The surface this binder covers is made of several strands and their neighbouring loops on a DUF5675 domain-containing protein from Bacteroidota, where nonpolar side chains lie among lysines and other polar residues. The binder is a helical miniprotein of 75 residues. All structures and outcomes here are computational predictions, not measurements, and real binding may differ.

Target sequence: MTNNYKKIKDRFSLKRKYLPDGTNGQLWLQQQLICIKIELLWKENKLRKSCIPEGCYTIKKRSSQKFGEHFLITNVPNRSMILIYPANHAKTELQGCIAPVTKLTGEGRGELSRKAFTNFKTLVNDKLDRDQKVILMIKSKQHDNY

Starting binder: DSEEEVERYLAFAKGQFQLFLEIVEPSDRDKIYLVLEMINSPNPDDRREAKHQAEILITELMAILLKDFFGDDDD

A model of the two together, with the target as the first chain:
């Protein structure tokens, strides 16, 4: 049927580095580095234990009492409530979610997450408030040849 | 791969391809539709082959779409 091409001018990407005690990395808008981020280890997409699979996802606005304004990553296979929100410790706070941070303090650990998240939120909301779909592409350099 | 593993991957691949259809060039869309057709086959052997083809295609499309973002290994 009709293959409606939506013009998505900018793409967010998450460049991962898998480490023994966590997954660190960077959040980018096109070629602009936005901030650093932390996640759990890859554990075969296991509920509450693993970061989510590499691939392409949509980001939508979400709000809750606990986190205020934040984001939902949609269409994650066999996972629900995968969020982007401020947190400094992946193992104790993330259960598979993604947290921007300003500075790394270890594998899966950082600091000043709310500051980094606020910057990320501004950039994402600039697109969402213009009715643009926000795409997040997750990939690592170690897996470029898959 | 067990049939359960194949079907889990195919569900993931369908989601990926839905998003790829929105962002790839029209010339790449036909490849996506061909793999989606195999994913929807009632034949389990076709679906196992679809997993193989989907793995290849997703890898190719991710590389094309991220070509300029991950080239800084100390260039």
């Amino acid at each position: 049927m009709t293959n409606n091409y939506k013009k998505i001018k900018d793409r967010f990407s998450l460049k991962r580095k898998y480490l023994p005690d966590g997954t660190n990395g960077q959040l980018w808008l096109q070629q602009q580095l936005i901030c650093i981020k932390i996640e759990l280890l890859w554990k075969e997409n296991k509920l509450r234990k693993s970061c989510i699979p590499e691939g392409c996802y949509t980001i939508k606005k979400r709000s809750s009492q606990k986190f205020g304004e934040h984001f939902l990553i949609t269409n994650v296979p066999n996972r629900s409530m995968i969020l982007i929100y401020p947190a400094n410790h992946a193992k104790t706070e993330l259960q598979g979610c993604i947290a921007p941070v300003t500075k790394l303090t270890g594998e899966g650990r950082g600091e000043l997450s709310r500051k980094a998240f606020t910057n990320f939120k501004t950039l994402v909301n600039d697109k969402l408030d213009r009715d643009q779909k926000v795409i997040l592409m997750i990939k690592s350099k170690q897996h470029d040849n898959y | 791969d067990s049939e359960e593993e194949v079907e889990r991957y195919l569900a993931f691949a369908k989601g990926q391809f839905q998003l790829f259809l929105e962002i790839v060039e029209p010339s790449d869309r036909d490849k996506i539709y061909l793999v989606l057709e195999m994913i929807n086959s009632p034949n389990p052997d076709d679906r196992r082959e679809a997993k193989h083809q989907a793995e290849i295609l997703i890898t190719e499309l991710m590389a094309i779409l991220l070509k300029d973002f991950f080239g800084d290994d100390d260039d």

At the start, the binder's helix 1 lies across target C56 and Y57, while helix 3 covers target M137 and K139. This design is the first baseline, and each step makes substitutions in the best binder so far.

The first step changes F to H at position 12 and R to K at position 29. Binder F12 rests on target P53 and P77; R29, in helix 2, has no lasting contact. The variant is predicted to bind less strongly. It has no reliable placement on the target, perhaps because histidine is a more polar partner for the prolines, though neither substitution is tested alone.

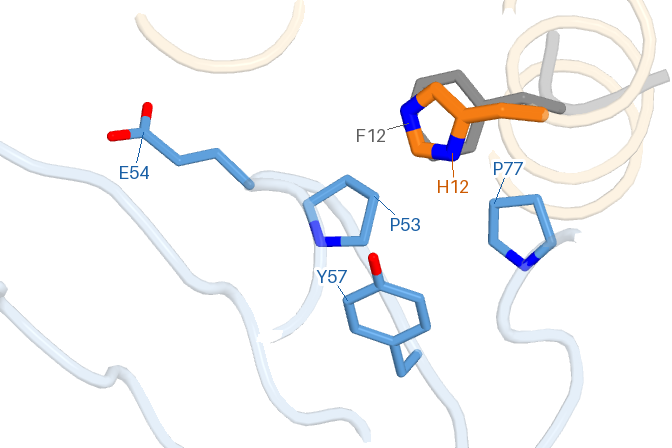
F to H at position 12, with the old side chain gray, the new one orange, and target residues including P53 and P77 blue. Dashes in these pictures mark polar contacts in a single prediction; only those that persist from model to model count as bonds in the text.

Next comes M to Y at position 62, where the helix 3 methionine lies against target G55, M137 and K139. Following this substitution, the target is expected to be bound less well than by the baseline. No dependable arrangement emerges, and a rigid ring may not fit where a flexible chain does.

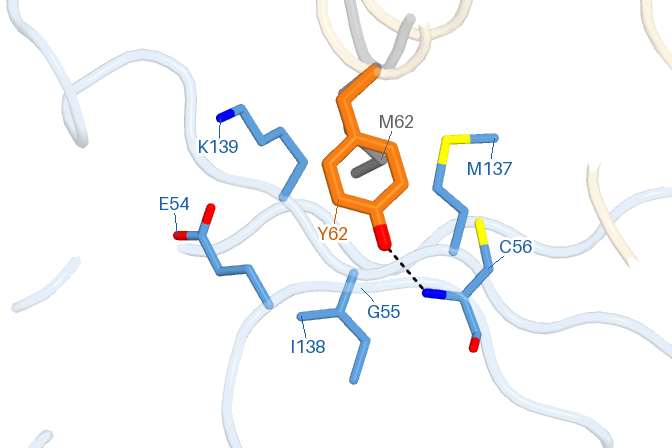
M to Y at position 62, with target G55, M137 and K139.

One turn along, L to Y at position 66 replaces a leucine touching target M137 and K139. With it, the modelled binder appears to bind less tightly. Its placement is uncertain, which suggests that this sequence does not readily accommodate the larger ring.

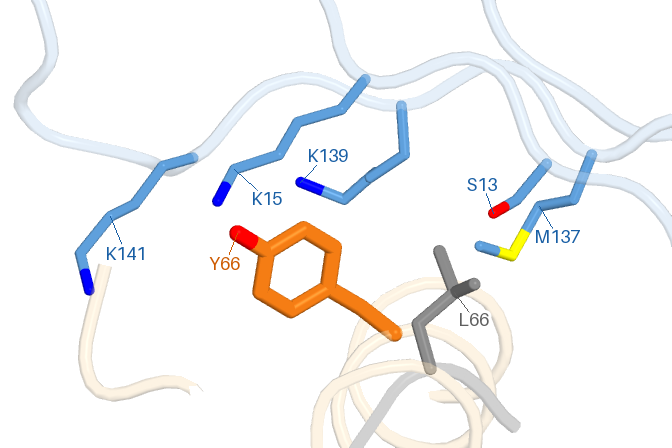
L to Y at position 66, near target K15, M137 and K139.

The following step combines L to M at position 19, R to W at position 29 and L to V at position 65. Binder L19 contacts target C56 and Y57, L65 contacts target M137, and R29 has no regular partner. Predicted binding trails that of the baseline. With no trustworthy complex to inspect, the loss cannot be assigned to one substitution.

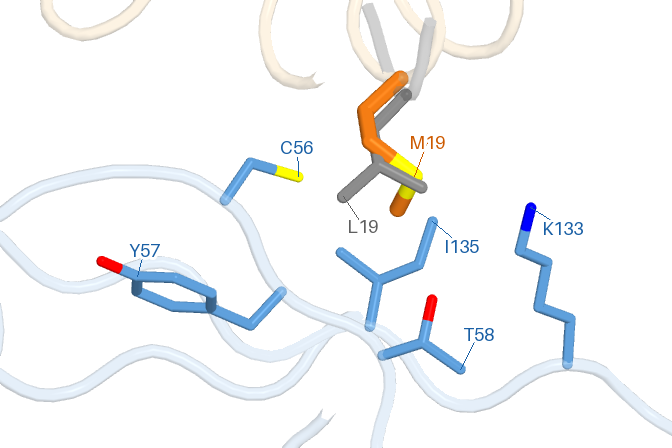
L to M at position 19, beside target C56, Y57 and I135.

Still on the starting design, a step makes I to L at position 23, L to Y at position 66 and F to V at position 69. Binder I23 only grazes target I8, R11, C56 and I135; L66 sits on target M137 and K139, and F69 on target S13, Q30 and Q31. With these in place, the binder is predicted to outperform the baseline by far, and all three are carried forward.

L23 now settles against target R11 and I135, Y66 lies among target K15, K139 and K141, and V69 makes little contact. Binder Q16 loses its packing against target C56. Since the same tyrosine is unfavourable alone, its value seems to depend on one or both companions. Possibly the smaller residue at 69 lets helix 3 reseat.

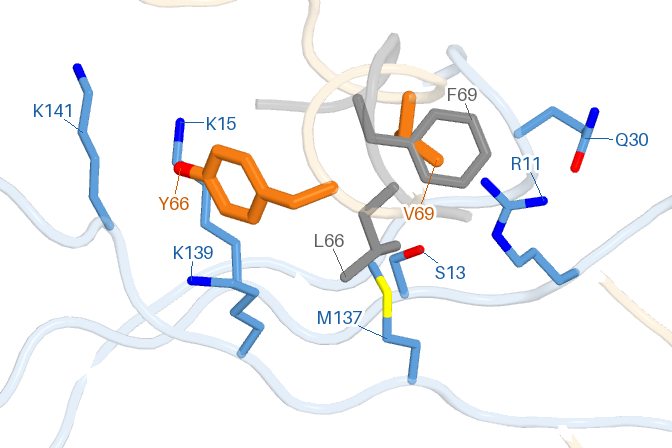
L to Y at position 66 and F to V at position 69, with target S13, K15, K139 and K141.

D to S at position 72 alters a loop residue with no persistent contact in this baseline. The variant is expected to bind about as strongly, and the aspartate stays. Serine finds no partner either, so the charge here seems to matter little.

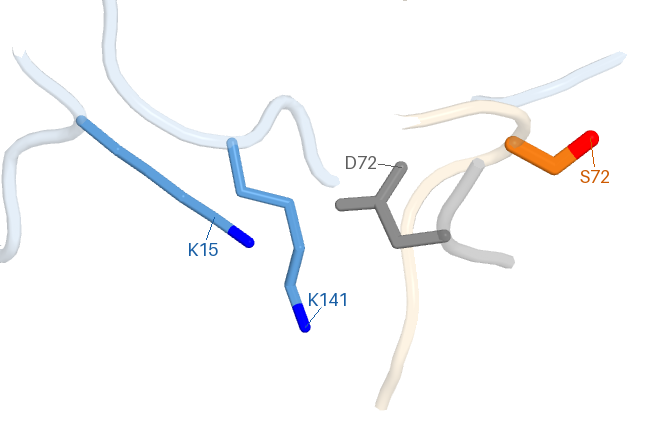
D to S at position 72, near target K15 and K141.

Y to I at position 66 replaces the ring lying among target K15, K139 and K141. After this substitution, the target is predicted to be bound far less well. Isoleucine touches target M137 and K139, as the original leucine does, and binder Q16 again leans on target C56. The shorter side chain presumably cannot span the lysines.

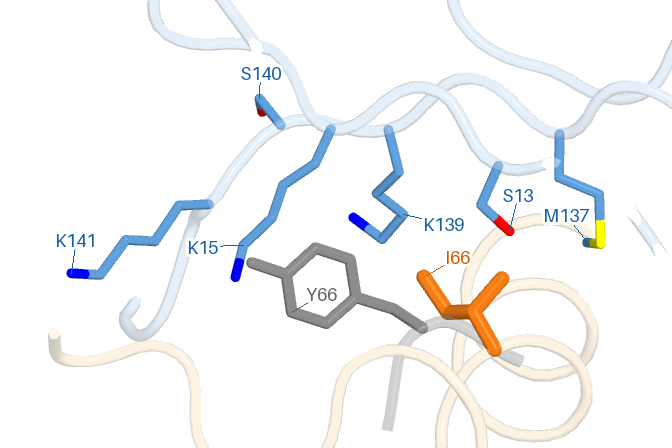
Y to I at position 66, with target K15, M137, K139 and K141.

F to I at position 70 changes a helix 3 residue that now rests on target S13, K15 and W28. With it, the binder appears to hold the target far less tightly in the prediction. I70 keeps only target S13, and binder Y66 loses target K15 and K141, so the phenylalanine may also help position its neighbour.

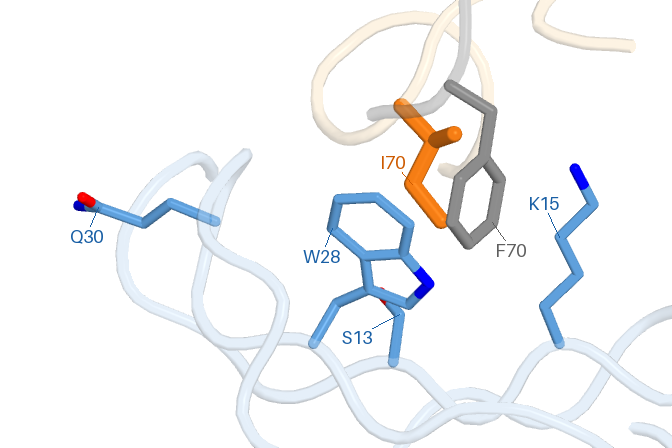
F to I at position 70, beside target S13, K15 and W28.

The next step joins F to W at position 12, L to I at position 65 and Y to F at position 66. Binder F12 touches target P77, and Y66 the target's lysines. L65 lies against target R11 and M137, with a backbone hydrogen bond to that arginine. Computed binding falls far behind that of the baseline.

W12 and I65 keep their packing partners, but the hydrogen bond is gone, and F66 now meets target S13, M137, I138 and K139. Loss of the hydroxyl may favour this more nonpolar site, although the substitutions cannot be separated.

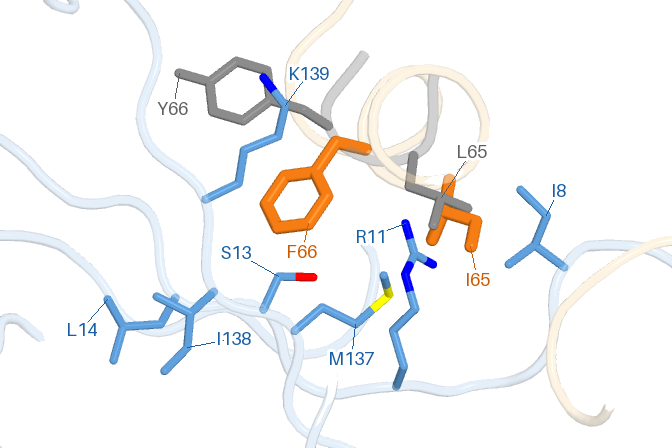
Y to F at position 66 and L to I at position 65, with target R11, M137 and K139.

Within helix 3 come A to P at position 63, L to D at position 65 and V to L at position 69. Binder A63 brushes target K139, L65 engages target R11 and M137, and V69 skims target R11, S13, Q30 and Q31. With these in place, the binder is expected to underperform the baseline badly. No convincing complex results. Proline could disrupt the helix, and aspartate removes a nonpolar surface.

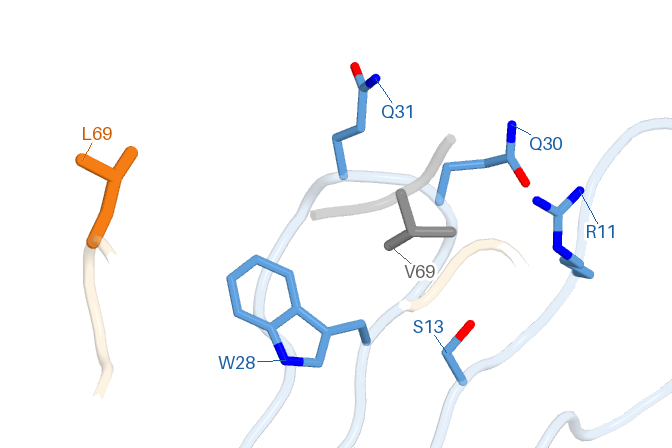
V to L at position 69, laid onto the earlier design's pose, near target R11, S13, Q30 and Q31.

L to V at position 65 is then tried alone, at the leucine contacting target R11 and M137. This variant is predicted to bind far less strongly, and it cannot be placed with any certainty. Valine is shorter and less suited to a helix, and either property could matter.

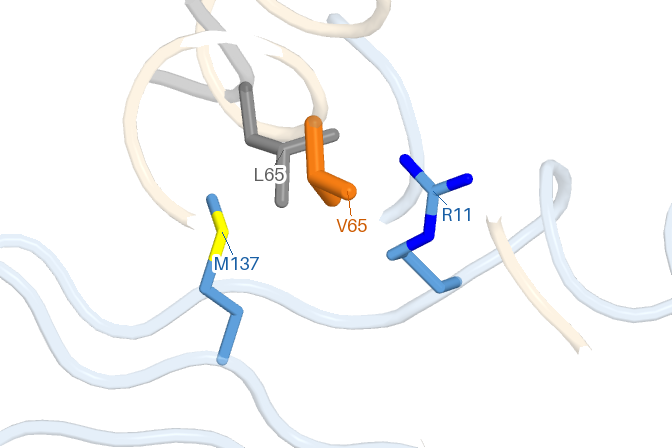
L to V at position 65, with target R11 and M137.

F to L at position 70 returns to the ring on target S13, K15 and W28. Following this substitution, the target is expected to be bound much more weakly. Leucine retains target S13 and W28 but misses K15, suggesting that hydrophobicity without the ring's reach is insufficient.

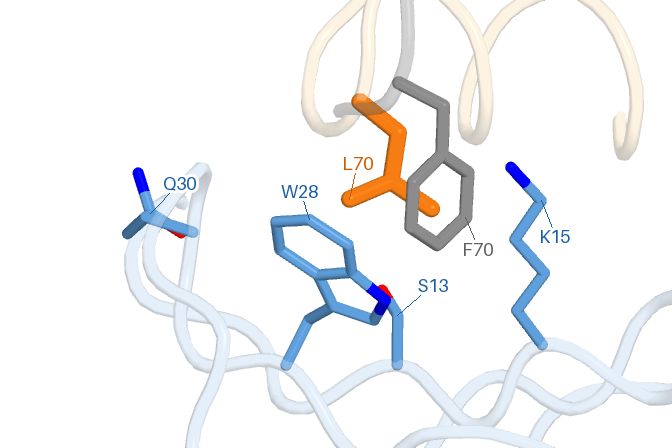
F to L at position 70, near target S13, K15 and W28.

In helix 1, L to I at position 19 reshapes the side chain on target C56 and Y57. With it, the modelled binder appears to bind more tightly and becomes the baseline. Isoleucine keeps both partners and adds target I135, probably because branching nearer the backbone fills this patch better.

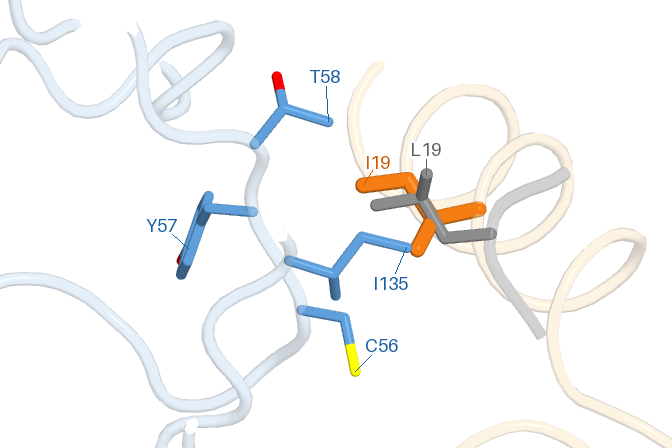
L to I at position 19, with target C56, Y57 and I135.

G to V at position 15 comes together with D to E at position 68. Binder G15 has no stable contact, while D68 touches target Y5 and forms a salt bridge with target R11. Predicted binding surpasses that of the baseline, and both substitutions are kept.

V15 reaches target N75. E68 preserves the salt bridge, exchanges target Y5 for I8 and adds a backbone hydrogen bond to target Q31. Extra contact on either helix could account for the gain.

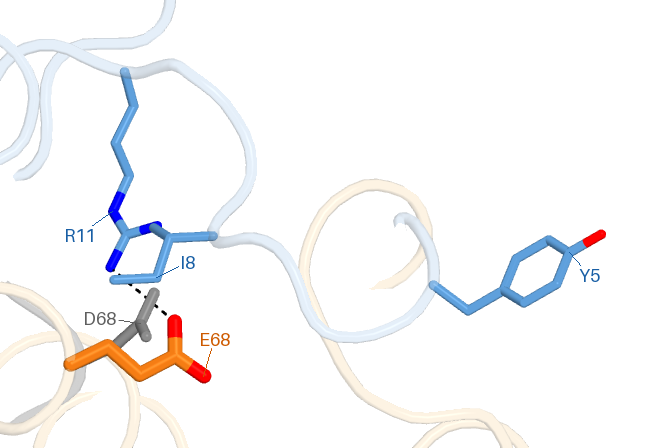
D to E at position 68, beside target Y5, I8 and R11.

E to K at position 68 reverses the charge of the residue engaging target I8, R11 and Q31. With lysine in place, the binder is predicted to underperform the baseline. Of those contacts only the backbone bond to Q31 survives, and binder L23 loses a contact it has acquired with target K9. A positive charge is likely a poor neighbour for the arginine.

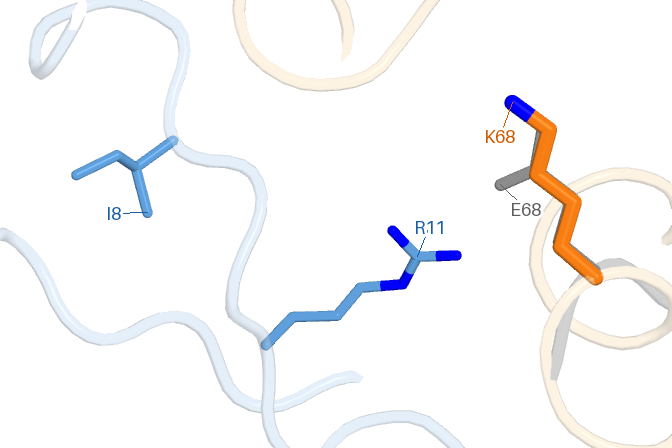
E to K at position 68, with target I8 and R11.

Another step makes I to A at position 19, F to L at position 20 and E to A at position 22. Binder I19 covers target C56, Y57 and I135, F20 touches target C56, and E22 forms a salt bridge with target K133. The variant is expected to bind less strongly.

A19 loses target Y57, L20 hardly reaches the cysteine, and the salt bridge disappears. Binder L23 also leaves target K9, while L65 regains target M137. Thinner packing and the missing charge pair may both contribute.

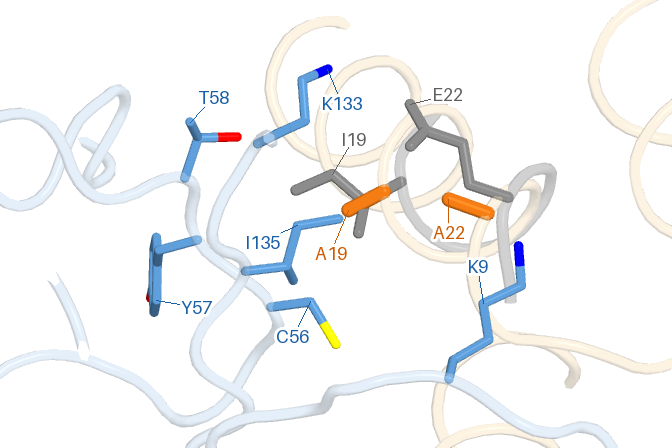
I to A at position 19 and E to A at position 22, with target C56, Y57, K133 and I135.

I to M at position 19 is paired with L to E at position 23. Both old residues touch target I135, with I19 also on target C56 and Y57, and L23 on target K9 and R11. After these substitutions, the target is predicted to be bound far less well.

Neither new residue holds target I135. E23 forms a salt bridge with target R11, but binder L65 stops packing against that arginine, as does E22 against target K133. The new charge pair and scattered contacts gained elsewhere apparently do not compensate.

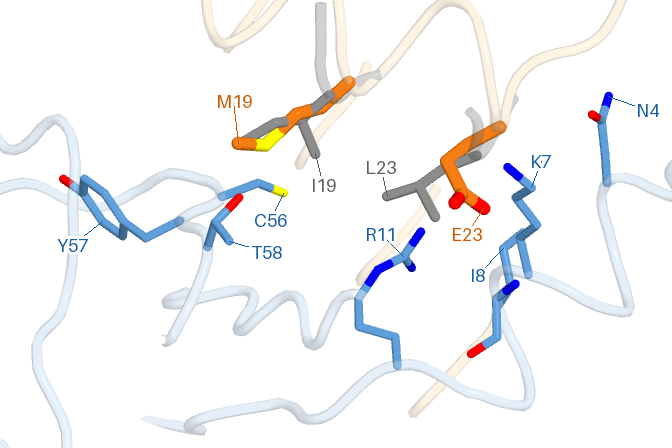
I to M at position 19 and L to E at position 23, near target R11, C56 and Y57.

F to E at position 70 puts an acid where the ring meets target S13, K15 and W28. With it, the computed binder appears to bind far less tightly. Glutamate pairs with target K15 but gives up the ring's packing. Nearby contacts shift toward target M137, and binder E68 loses its bond to target Q31. This site seems to need an aromatic surface more than a complementary charge.

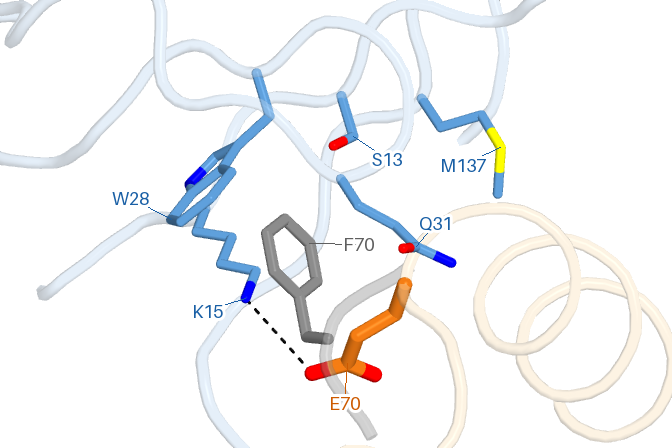
F to E at position 70, with target S13, K15 and W28.

R to E at position 8 accompanies Y to L at position 66. Binder R8 grazes target N78, and Y66 in this baseline contacts target K15, K139, S140 and K141. Predicted binding trails that of the baseline by a wide margin.

E8 gains a hydrogen bond to target N78, while L66 retreats to target M137 and K139. The resemblance to isoleucine at 66 points toward the lost tyrosine, though the charge reversal may contribute.

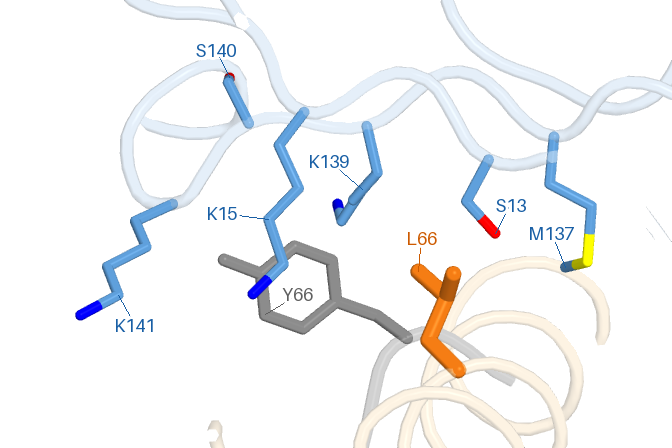
Y to L at position 66, beside target K15, M137, K139 and K141.

The best design overall carries V15, I19, L23, Y66, E68 and V69, and is predicted to bind far better than the start.

Final binder: DSEEEVERYLAFAKVQFQIFLELVEPSDRDKIYLVLEMINSPNPDDRREAKHQAEILITELMAILYKEVFGDDDD

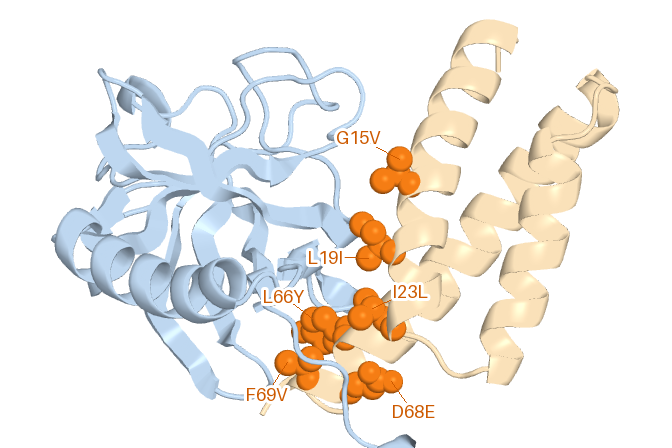
The whole final complex, with the target pale blue, the binder pale orange and side chains that differ from the start as orange spheres.

On helix 1, the predictions favour well-fitted nonpolar side chains: isoleucine at 19 over target C56, Y57 and I135, and leucine at 23 against target K9, R11 and I135. Binder F12, V15, F20 and the E22 salt bridge surround them, though these, like L23, are only tested in combination. On helix 3, they favour a flexible methionine at 62, leucine at 65, an acid at 68 facing target R11, and phenylalanine at 70 against target K15 and W28. Tyrosine at 66 is preferred among the target's lysines in designs that also carry L23 and V69.

They disfavour tyrosine at 62, a shortened side chain at 65, a positive charge at 68, and aliphatic replacements for the rings at 66 and 70 once those are seated. Although this surface is rich in lysine and arginine, the modelled binder uses those residues largely as packing surfaces, and it fares worse where that packing is traded for a new salt bridge.